Engineer: A proline on one of the target's strands offers its ring to the nanobody, with helices and loops making up the rest of the site. The protein is an antibiotic biosynthesis monooxygenase from Actinomycetes, possibly just one domain of it.

The target sequence: MSIVLLVEYTPLEGKKDELLEALTSGAAAVHAEAGCEKYAFHSTKEKVYLIESWADKDALEAHANGEPIKALRAATQDLLAEQASITPLRPAPSGDPQKGTI

The starting nanobody: QVQLQESGGGLVQAGGSLRLSCAASGSLSDFLRMGWYRQAPGKQRELVAVIFVPFPQYADSVKGRFTISRDNAKNTVYLQMDSLRPEDTAVYYCNALDYDANLEDYWGQGTQVTVSS

Predicted structure:
Amino acid sequence: MSIVLLVEYTPLEGKKDELLEALTSGAAAVHAEAGCEKYAFHSTKEKVYLIESWADKDALEAHANGEPIKALRAATQDLLAEQASITPLRPAPSGDPQKGTI
Amino acid sequence: QVQLQESGGGLVQAGGSLRLSCAASGSLSDFLRMGWYRQAPGKQRELVAVIFVPFPQYADSVKGRFTISRDNAKNTVYLQMDSLRPEDTAVYYCNALDYDANLEDYWGQGTQVTVSS
Repeated sequence: MSIVLLVEYTPLEGKKDELLEALTSGAAAVHAEAGCEKYAFHSTKEKVYLIESWADKDALEAHANGEPIKALRAATQDLLAEQASITPLRPAPSGDPQKGTI
Repeated sequence: QVQLQESGGGLVQAGGSLRLSCAASGSLSDFLRMGWYRQAPGKQRELVAVIFVPFPQYADSVKGRFTISRDNAKNTVYLQMDSLRPEDTAVYYCNALDYDANLEDYWGQGTQVTVSS
């Protein structure tokens, strides 16, 4: 069963665009990981958000210990005001399968 | 059924240290997130520290003073609490969130931490 996470990044003052650039530059490497179903960045004026979906716990564990996320953390640690906040989410599929599921 | 057993609570003077332990039945690899919450009298239960495989997250009020860690071989999660303050006084609960479809939370019975000034 898919594991969905909502990640909230809080950039240092004035660093949001740089943070978003650094985070998105690593996306292709994450998309290539086995079991990556979604890995998509969004932002507000103040913050950056990531919605990710992994096929199962083995896929998520491999991602969490993988080189792509290690490189992203190294590239972004000095751009963040605080550690990223991670909220696990349960999918609630509805209506059209493609439009109502992430 | 997952069972969580806390230990290590007690009375300590401000500035002191305690180490909480949470032993889990089964493998720690079965959990998406494990961690510690606390509840002081008359307050809501609040997050203290959690570890998402393998990334720790901390409440702002404890950053730099508390450290969460896990030992997979012992199926145990630890909370090292240094530079304790009276406002850290609370019942501390171990929590585990499994990977299963319902995102079920499991809770320990709690261990009292009392920090005297």

Both chains are numbered sequentially, without an antibody numbering scheme. How do they meet?

Analyst: Every structure here is predicted, and every effect on binding is judged from that prediction rather than measured. The binder's Leu32, Phe52 and Leu97 gather around that proline, Pro88. Its Phe55 lies against target Ala64, Ile69 and Arg73, and its CDR3 reaches target Ile3, Leu89 and Arg90. This design is our first template, the best so far, against which a variant is compared.

Engineer: What does F52I+Y58S+Y99W do?

Analyst: It gives a poorer predicted binder. In the template, Phe52 in CDR2 covers target Ile86 and Pro88, the Tyr58 backbone hydrogen-bonds to target Gln83, and Tyr99 in CDR3 rests on target Ile3 and Lys57. The variant has no reliable placement, so I cannot tell which mutation is responsible.

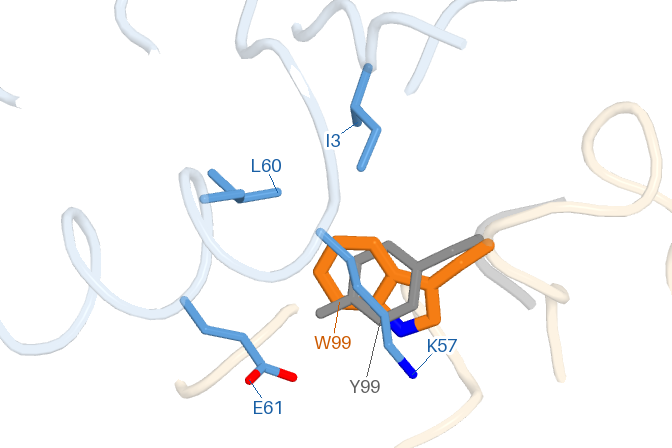
Y99W near target Ile3, Lys57, Leu60 and Glu61, with the old side chain gray, the new one orange and the target's residues blue. Only one of the repeated predictions is pictured each time, with dashes for its possible hydrogen bonds; the text counts only contacts that most of the models share.

Engineer: And Q57K, in CDR2?

Analyst: The calculation favors it, and it becomes the template. Gln57 donated a hydrogen bond to the backbone of target Ala84. The binder's new Lys57 lies along target Gln83 and hydrogen-bonds to Ser85, so a long chain with a polar tip seems to suit this edge. Meanwhile, binder Asp30 trades its salt bridge with the target's own Lys57 for a backbone hydrogen bond.

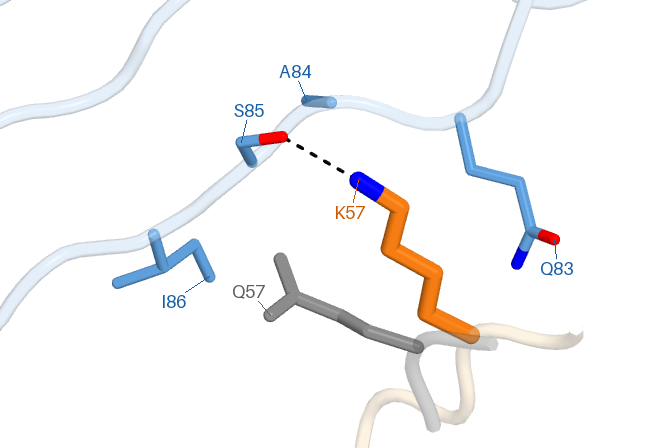
Q57K beside target Gln83, Ala84, Ser85 and Ile86.

Engineer: What about F52Y?

Analyst: That is disfavored. Phe52 sits on target Leu5, Ile86 and Pro88, all nonpolar, and with tyrosine the complex has no dependable pose. I infer that a hydroxyl is awkward to accommodate on this greasy patch.

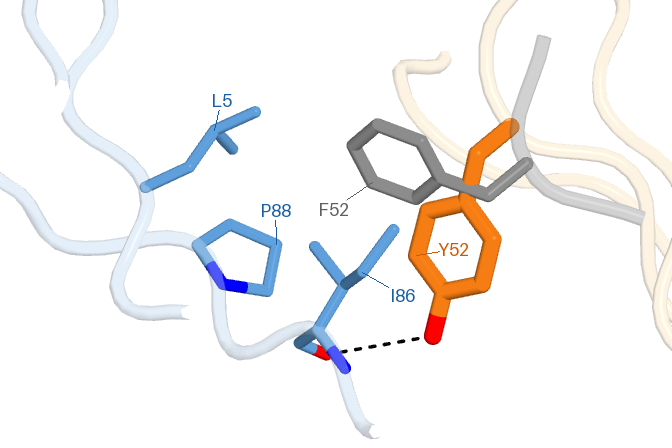
F52Y with target Leu5, Ile86 and Pro88.

Engineer: How does F52L+K57R+Y99S fare?

Analyst: It is a poorer predicted binder, with an uncertain placement. Besides altering Phe52 and the binder's Lys57, it removes the Tyr99 ring. In this template, Tyr99 touches target Ile3, Pro88, Leu89 and Arg90 and hydrogen-bonds to the backbone of Ser2, Val4 and Leu89. Serine could hardly span that, though its share of the loss is unknown.

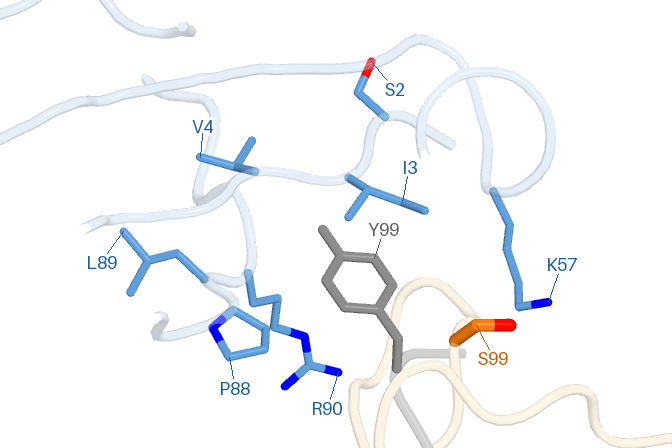
Y99S among target Ser2, Ile3, Val4, Lys57, Pro88, Leu89 and Arg90.

Engineer: Suppose F52L+Y58F+L103G?

Analyst: The calculation disfavors the set and cannot place it convincingly. Leucine offers less flat surface than Phe52, and glycine removes the CDR3 side chain that leaned on target Pro88 and Arg90. Tyr58 bonds through its backbone, which phenylalanine could also do, but no mutation is isolated here.

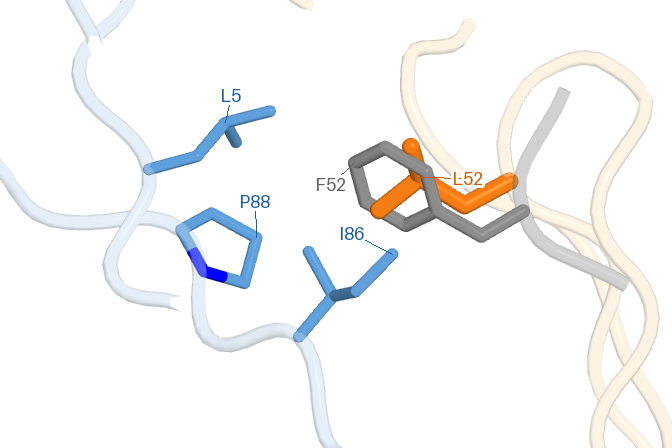
F52L next to target Leu5, Ile86 and Pro88.

Engineer: What comes of F55P+Y58R+Y99K?

Analyst: A far poorer predicted binder, without a trustworthy pose. Three aromatic side chains go at once, including Phe55 against target Ala64, Ile69 and Arg73. Proline also constrains CDR2, and Lys99 would bring positive charge near target Arg90. Any of these might contribute.

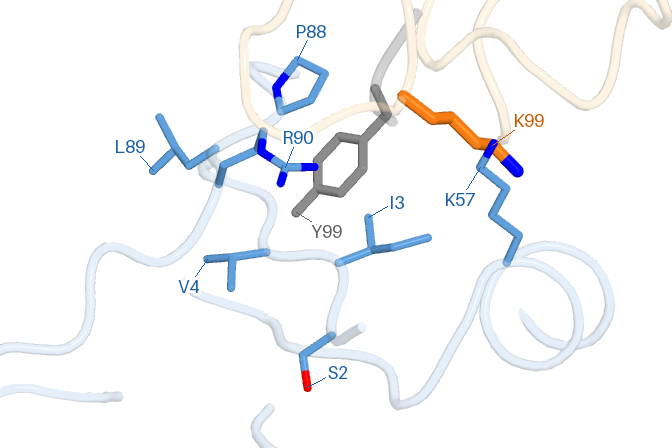
Y99K, with the variant laid onto the earlier design's pose, near target Ser2, Ile3, Val4, Lys57, Pro88, Leu89 and Arg90.

Engineer: And F52G+L97Y+L103V?

Analyst: This one is strongly disfavored. All three original residues touch target Pro88, and the mutations delete one side chain, enlarge another and shorten the third. No clear arrangement emerges, plausibly because the nonpolar fit around the proline is disrupted.

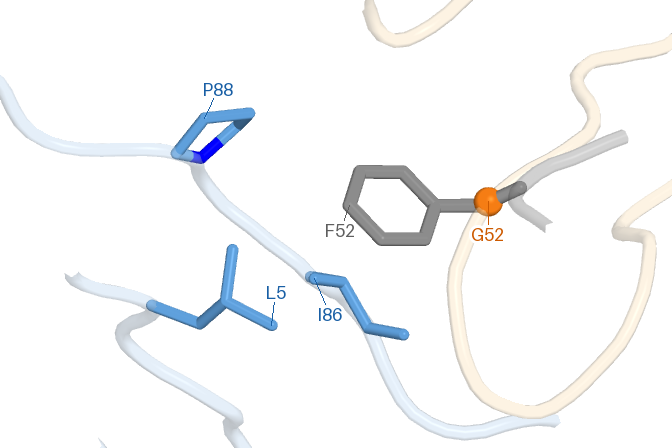
F52G by target Leu5, Ile86 and Pro88.

Engineer: What does L97R do alone, in CDR3?

Analyst: It makes a much poorer predicted binder. Leu97 rests on target Pro88, whereas the arginine variant finds no convincing pose. A proline ring offers nothing to compensate a charge, which probably explains the cost.

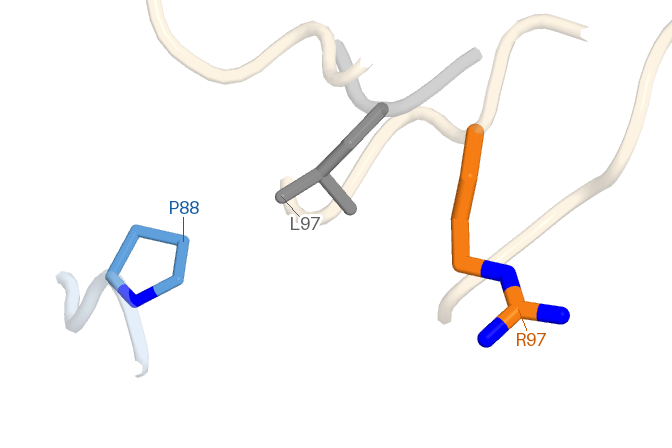
L97R with target Pro88.

Engineer: How about P54S, in CDR2?

Analyst: It is a better predicted binder and takes over as the template. Pro54 pressed against Ala64 on a target helix, and serine instead hydrogen-bonds to that residue's backbone. The gain could come from the bond or from freeing the loop of proline's constraint.

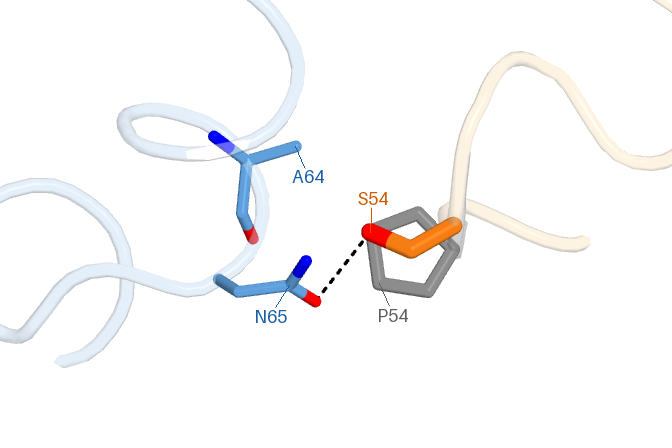
P54S beside target Ala64 and Asn65.

Engineer: What happens with L32R, in CDR1?

Analyst: The calculation disfavors it heavily. Leu32 touched target Pro88, while arginine keeps no consistent contact. Binder Phe31 picks up target Ile3 and Lys57, but Val53 and Ser54 lose their hold on target Ala64. A charge near the proline appears to unsettle the neighboring loop too.

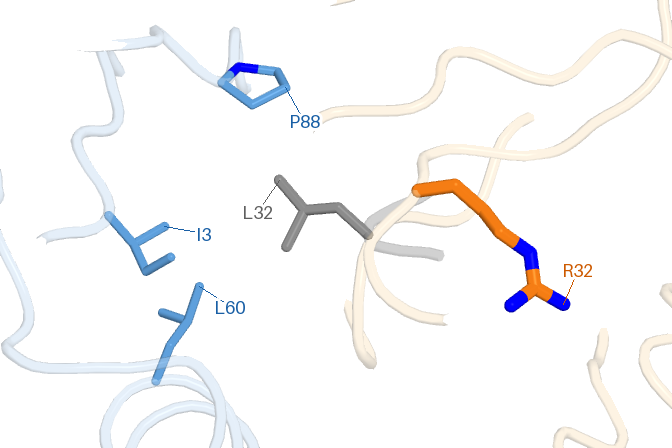
L32R near target Ile3, Leu60 and Pro88.

Engineer: And L103I?

Analyst: That yields a poorer predicted binder. Leu103 lay on target Pro88 and Arg90, while isoleucine meets Leu89 instead. Binder Tyr99 also loses its packing on target Pro88 and Leu89 and its bond to the Val4 backbone. Branching closer to the main chain may shift CDR3, so shape seems to matter as well as hydrophobicity.

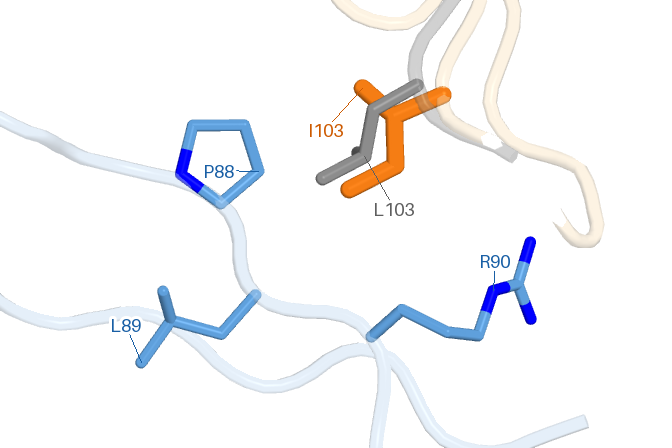
L103I with target Pro88, Leu89 and Arg90.

Engineer: What is the effect of Y58L?

Analyst: Predicted binding is essentially unchanged, so the template keeps tyrosine. Leucine makes the same backbone hydrogen bond to target Gln83, which suggests the ring is dispensable. A salt bridge appears between binder Lys57 and target Glu82, with no net benefit.

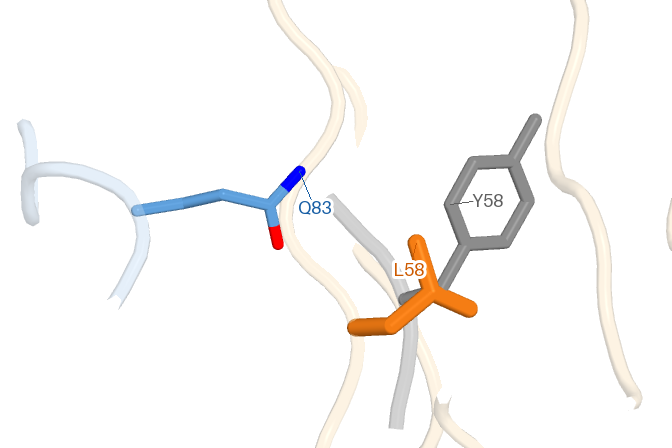
Y58L beside target Gln83.

Engineer: What about S29N+F52Y+L97I?

Analyst: The combination is a far poorer predicted binder and has no reliable pose. Ser29 in CDR1 had no lasting contact, while Phe52 and Leu97 both met target Pro88. F52Y was already disfavored alone, but I cannot apportion the loss here.

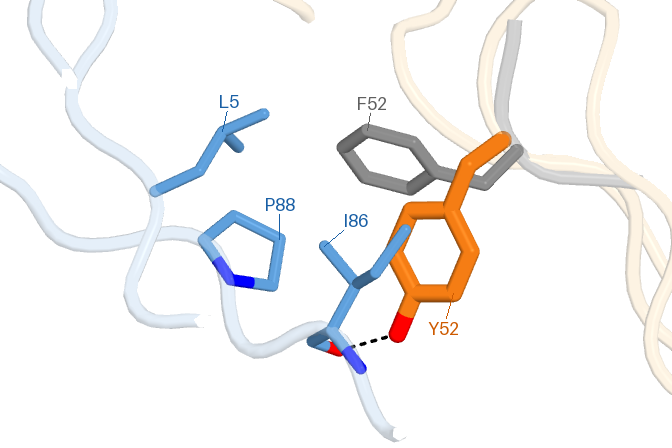
F52Y against target Leu5, Ile86 and Pro88.

Engineer: And R33Q, in CDR1?

Analyst: The calculation is indifferent, and the template stands. Arg33 had no regular partner on the target, and glutamine only grazes Ile86. Nearby contacts shuffle, with binder Phe52 gaining target Leu60 and Leu103 losing Pro88, but position 33 looks peripheral.

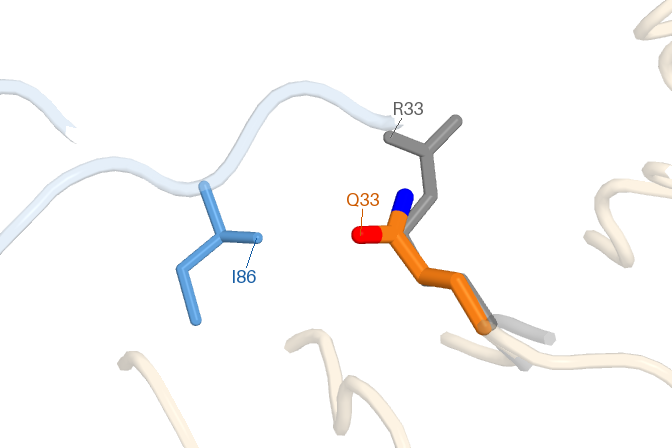
R33Q near target Ile86.

Engineer: What does S54A do?

Analyst: It comes out about level, so serine stays. Alanine gives up the hydrogen bond and simply nestles against target Ala64. That suggests the earlier gain owes more to replacing proline with a small, less constrained residue than to the hydroxyl.

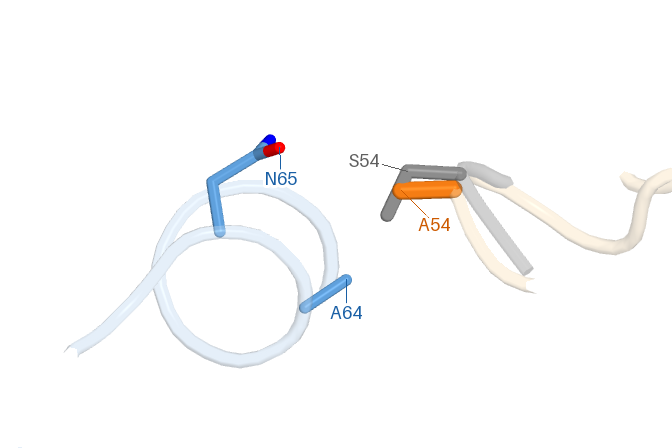
S54A with target Ala64 and Asn65.

Engineer: How does L32I+A101L+E104D turn out?

Analyst: It is favored, and all three mutations enter the template. Position 32 moves from target Pro88 to Leu60. In CDR3, Ala101 had no stable contact, whereas leucine reaches target Pro88, Leu89 and Arg90. Position 104 stays off the target either way. Binder Asp30 regains its salt bridge to target Lys57, and Tyr99 swaps bonds to the Ser2 and Val4 backbone for one to Glu61. The added nonpolar coverage is a plausible cause, but no mutation can take sole credit.

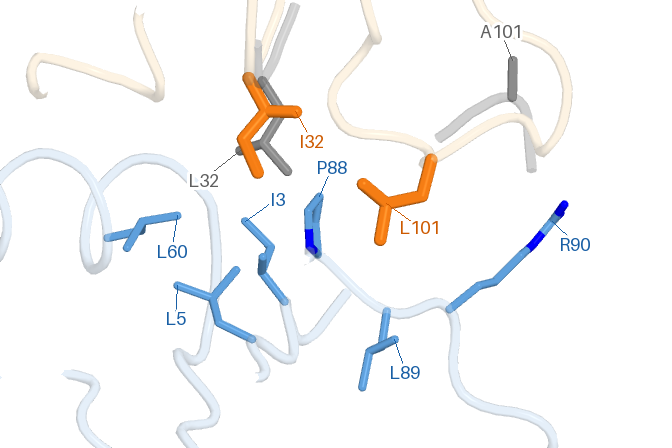
L32I and A101L among target Ile3, Leu5, Leu60, Pro88, Leu89 and Arg90.

Engineer: And F52I+K57R+L101E?

Analyst: The calculation disfavors it by a wide margin. Ile52 retains target Ile86 but loses Leu5 and Pro88. Arg57 still lies along target Gln83, bonding to the Ala84 backbone instead of Ser85. Glu101 only brushes target Arg90, abandoning the leucine's packing without forming a salt bridge. Thinner nonpolar contact may be the problem, though the effects are not separated.

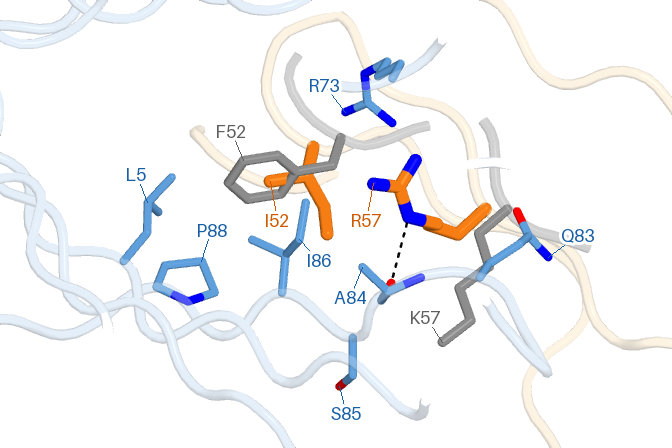
K57R and F52I near target Leu5, Arg73, Gln83, Ala84, Ser85, Ile86 and Pro88.

Engineer: What does F52Y do on this template?

Analyst: It is again a poorer predicted binder. Tyrosine keeps target Ile86 and Pro88 and adds a hydrogen bond to the Ile86 backbone, but it loses Leu5. The polar bond apparently does not repay the loss of phenylalanine's fit.

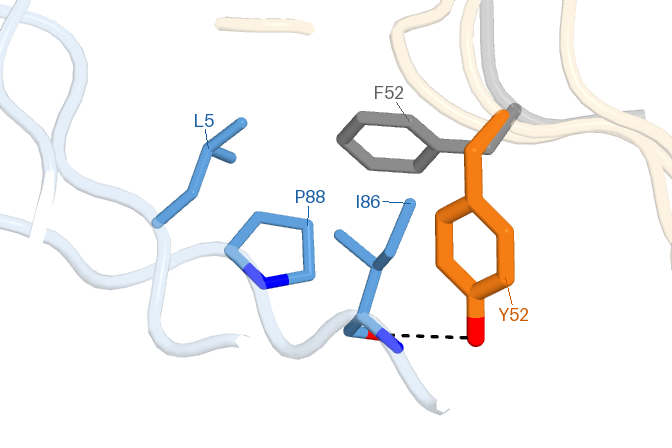
F52Y alongside target Leu5, Ile86 and Pro88.

Engineer: And F55Y?

Analyst: It is neither favored nor disfavored, so phenylalanine remains. Tyrosine keeps target Arg73 and exchanges Ala64 and Ile69 for Ile86, while binder Ser54 gains a hydrogen bond to target Asn65. This position seems to have room for either ring.

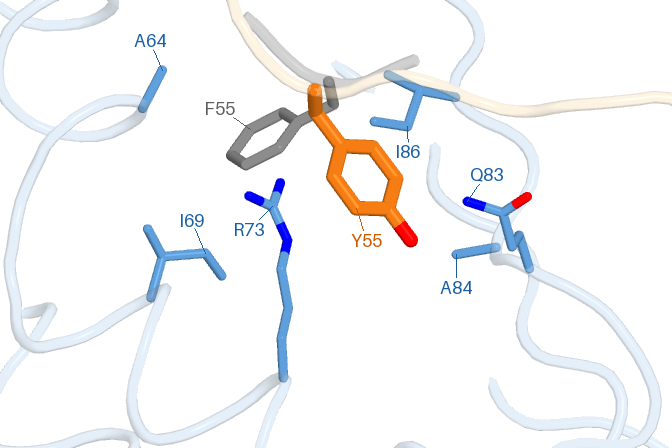
F55Y with target Ala64, Ile69, Arg73, Gln83, Ala84 and Ile86.

Engineer: Which design is best overall?

Analyst: The one carrying L32I+P54S+Q57K+A101L+E104D. It is a far better predicted binder than the start, although confidence in its modelled interface is only moderate.

Its sequence: QVQLQESGGGLVQAGGSLRLSCAASGSLSDFIRMGWYRQAPGKQRELVAVIFVSFPKYADSVKGRFTISRDNAKNTVYLQMDSLRPEDTAVYYCNALDYDLNLDDYWGQGTQVTVSS

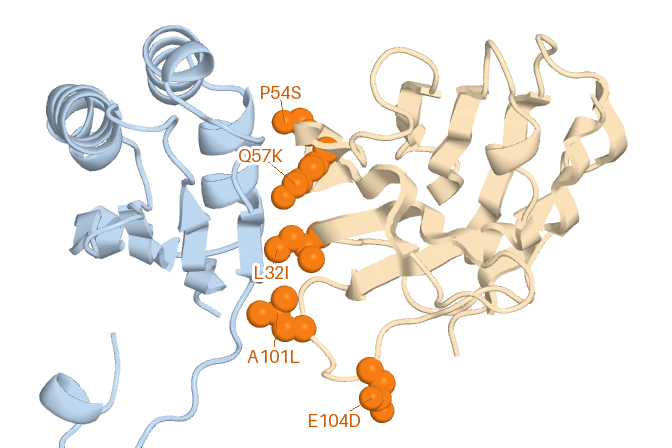
The whole final complex, with the target pale blue, the binder pale orange and the side chains that differ from the start as orange spheres.

Engineer: So what does this target want from a binder?

Analyst: The predictions favor nonpolar coverage of target Leu5, Ile86 and Pro88, with phenylalanine at binder position 52. They favor keeping leucine at 97 and 103, and they support Ile32 on target Leu60 and Leu101 on target Pro88, Leu89 and Arg90 as part of a joint change. Binder Tyr99, never varied alone, spans target Ile3, Lys57 and Glu61, and Asp30 pairs with the target's Lys57.

Along the helical side, they favor serine or alanine over proline at binder position 54 and accept either phenylalanine or tyrosine at 55. At the polar edge, they prefer lysine to glutamine at binder position 57, facing target Gln83 and Ser85, while 58 contributes mainly its backbone. The changes to avoid, by these calculations, are arginine at 32 or 97, tyrosine at 52 and isoleucine at 103, each of which adds polarity or alters shape close to the target's Pro88.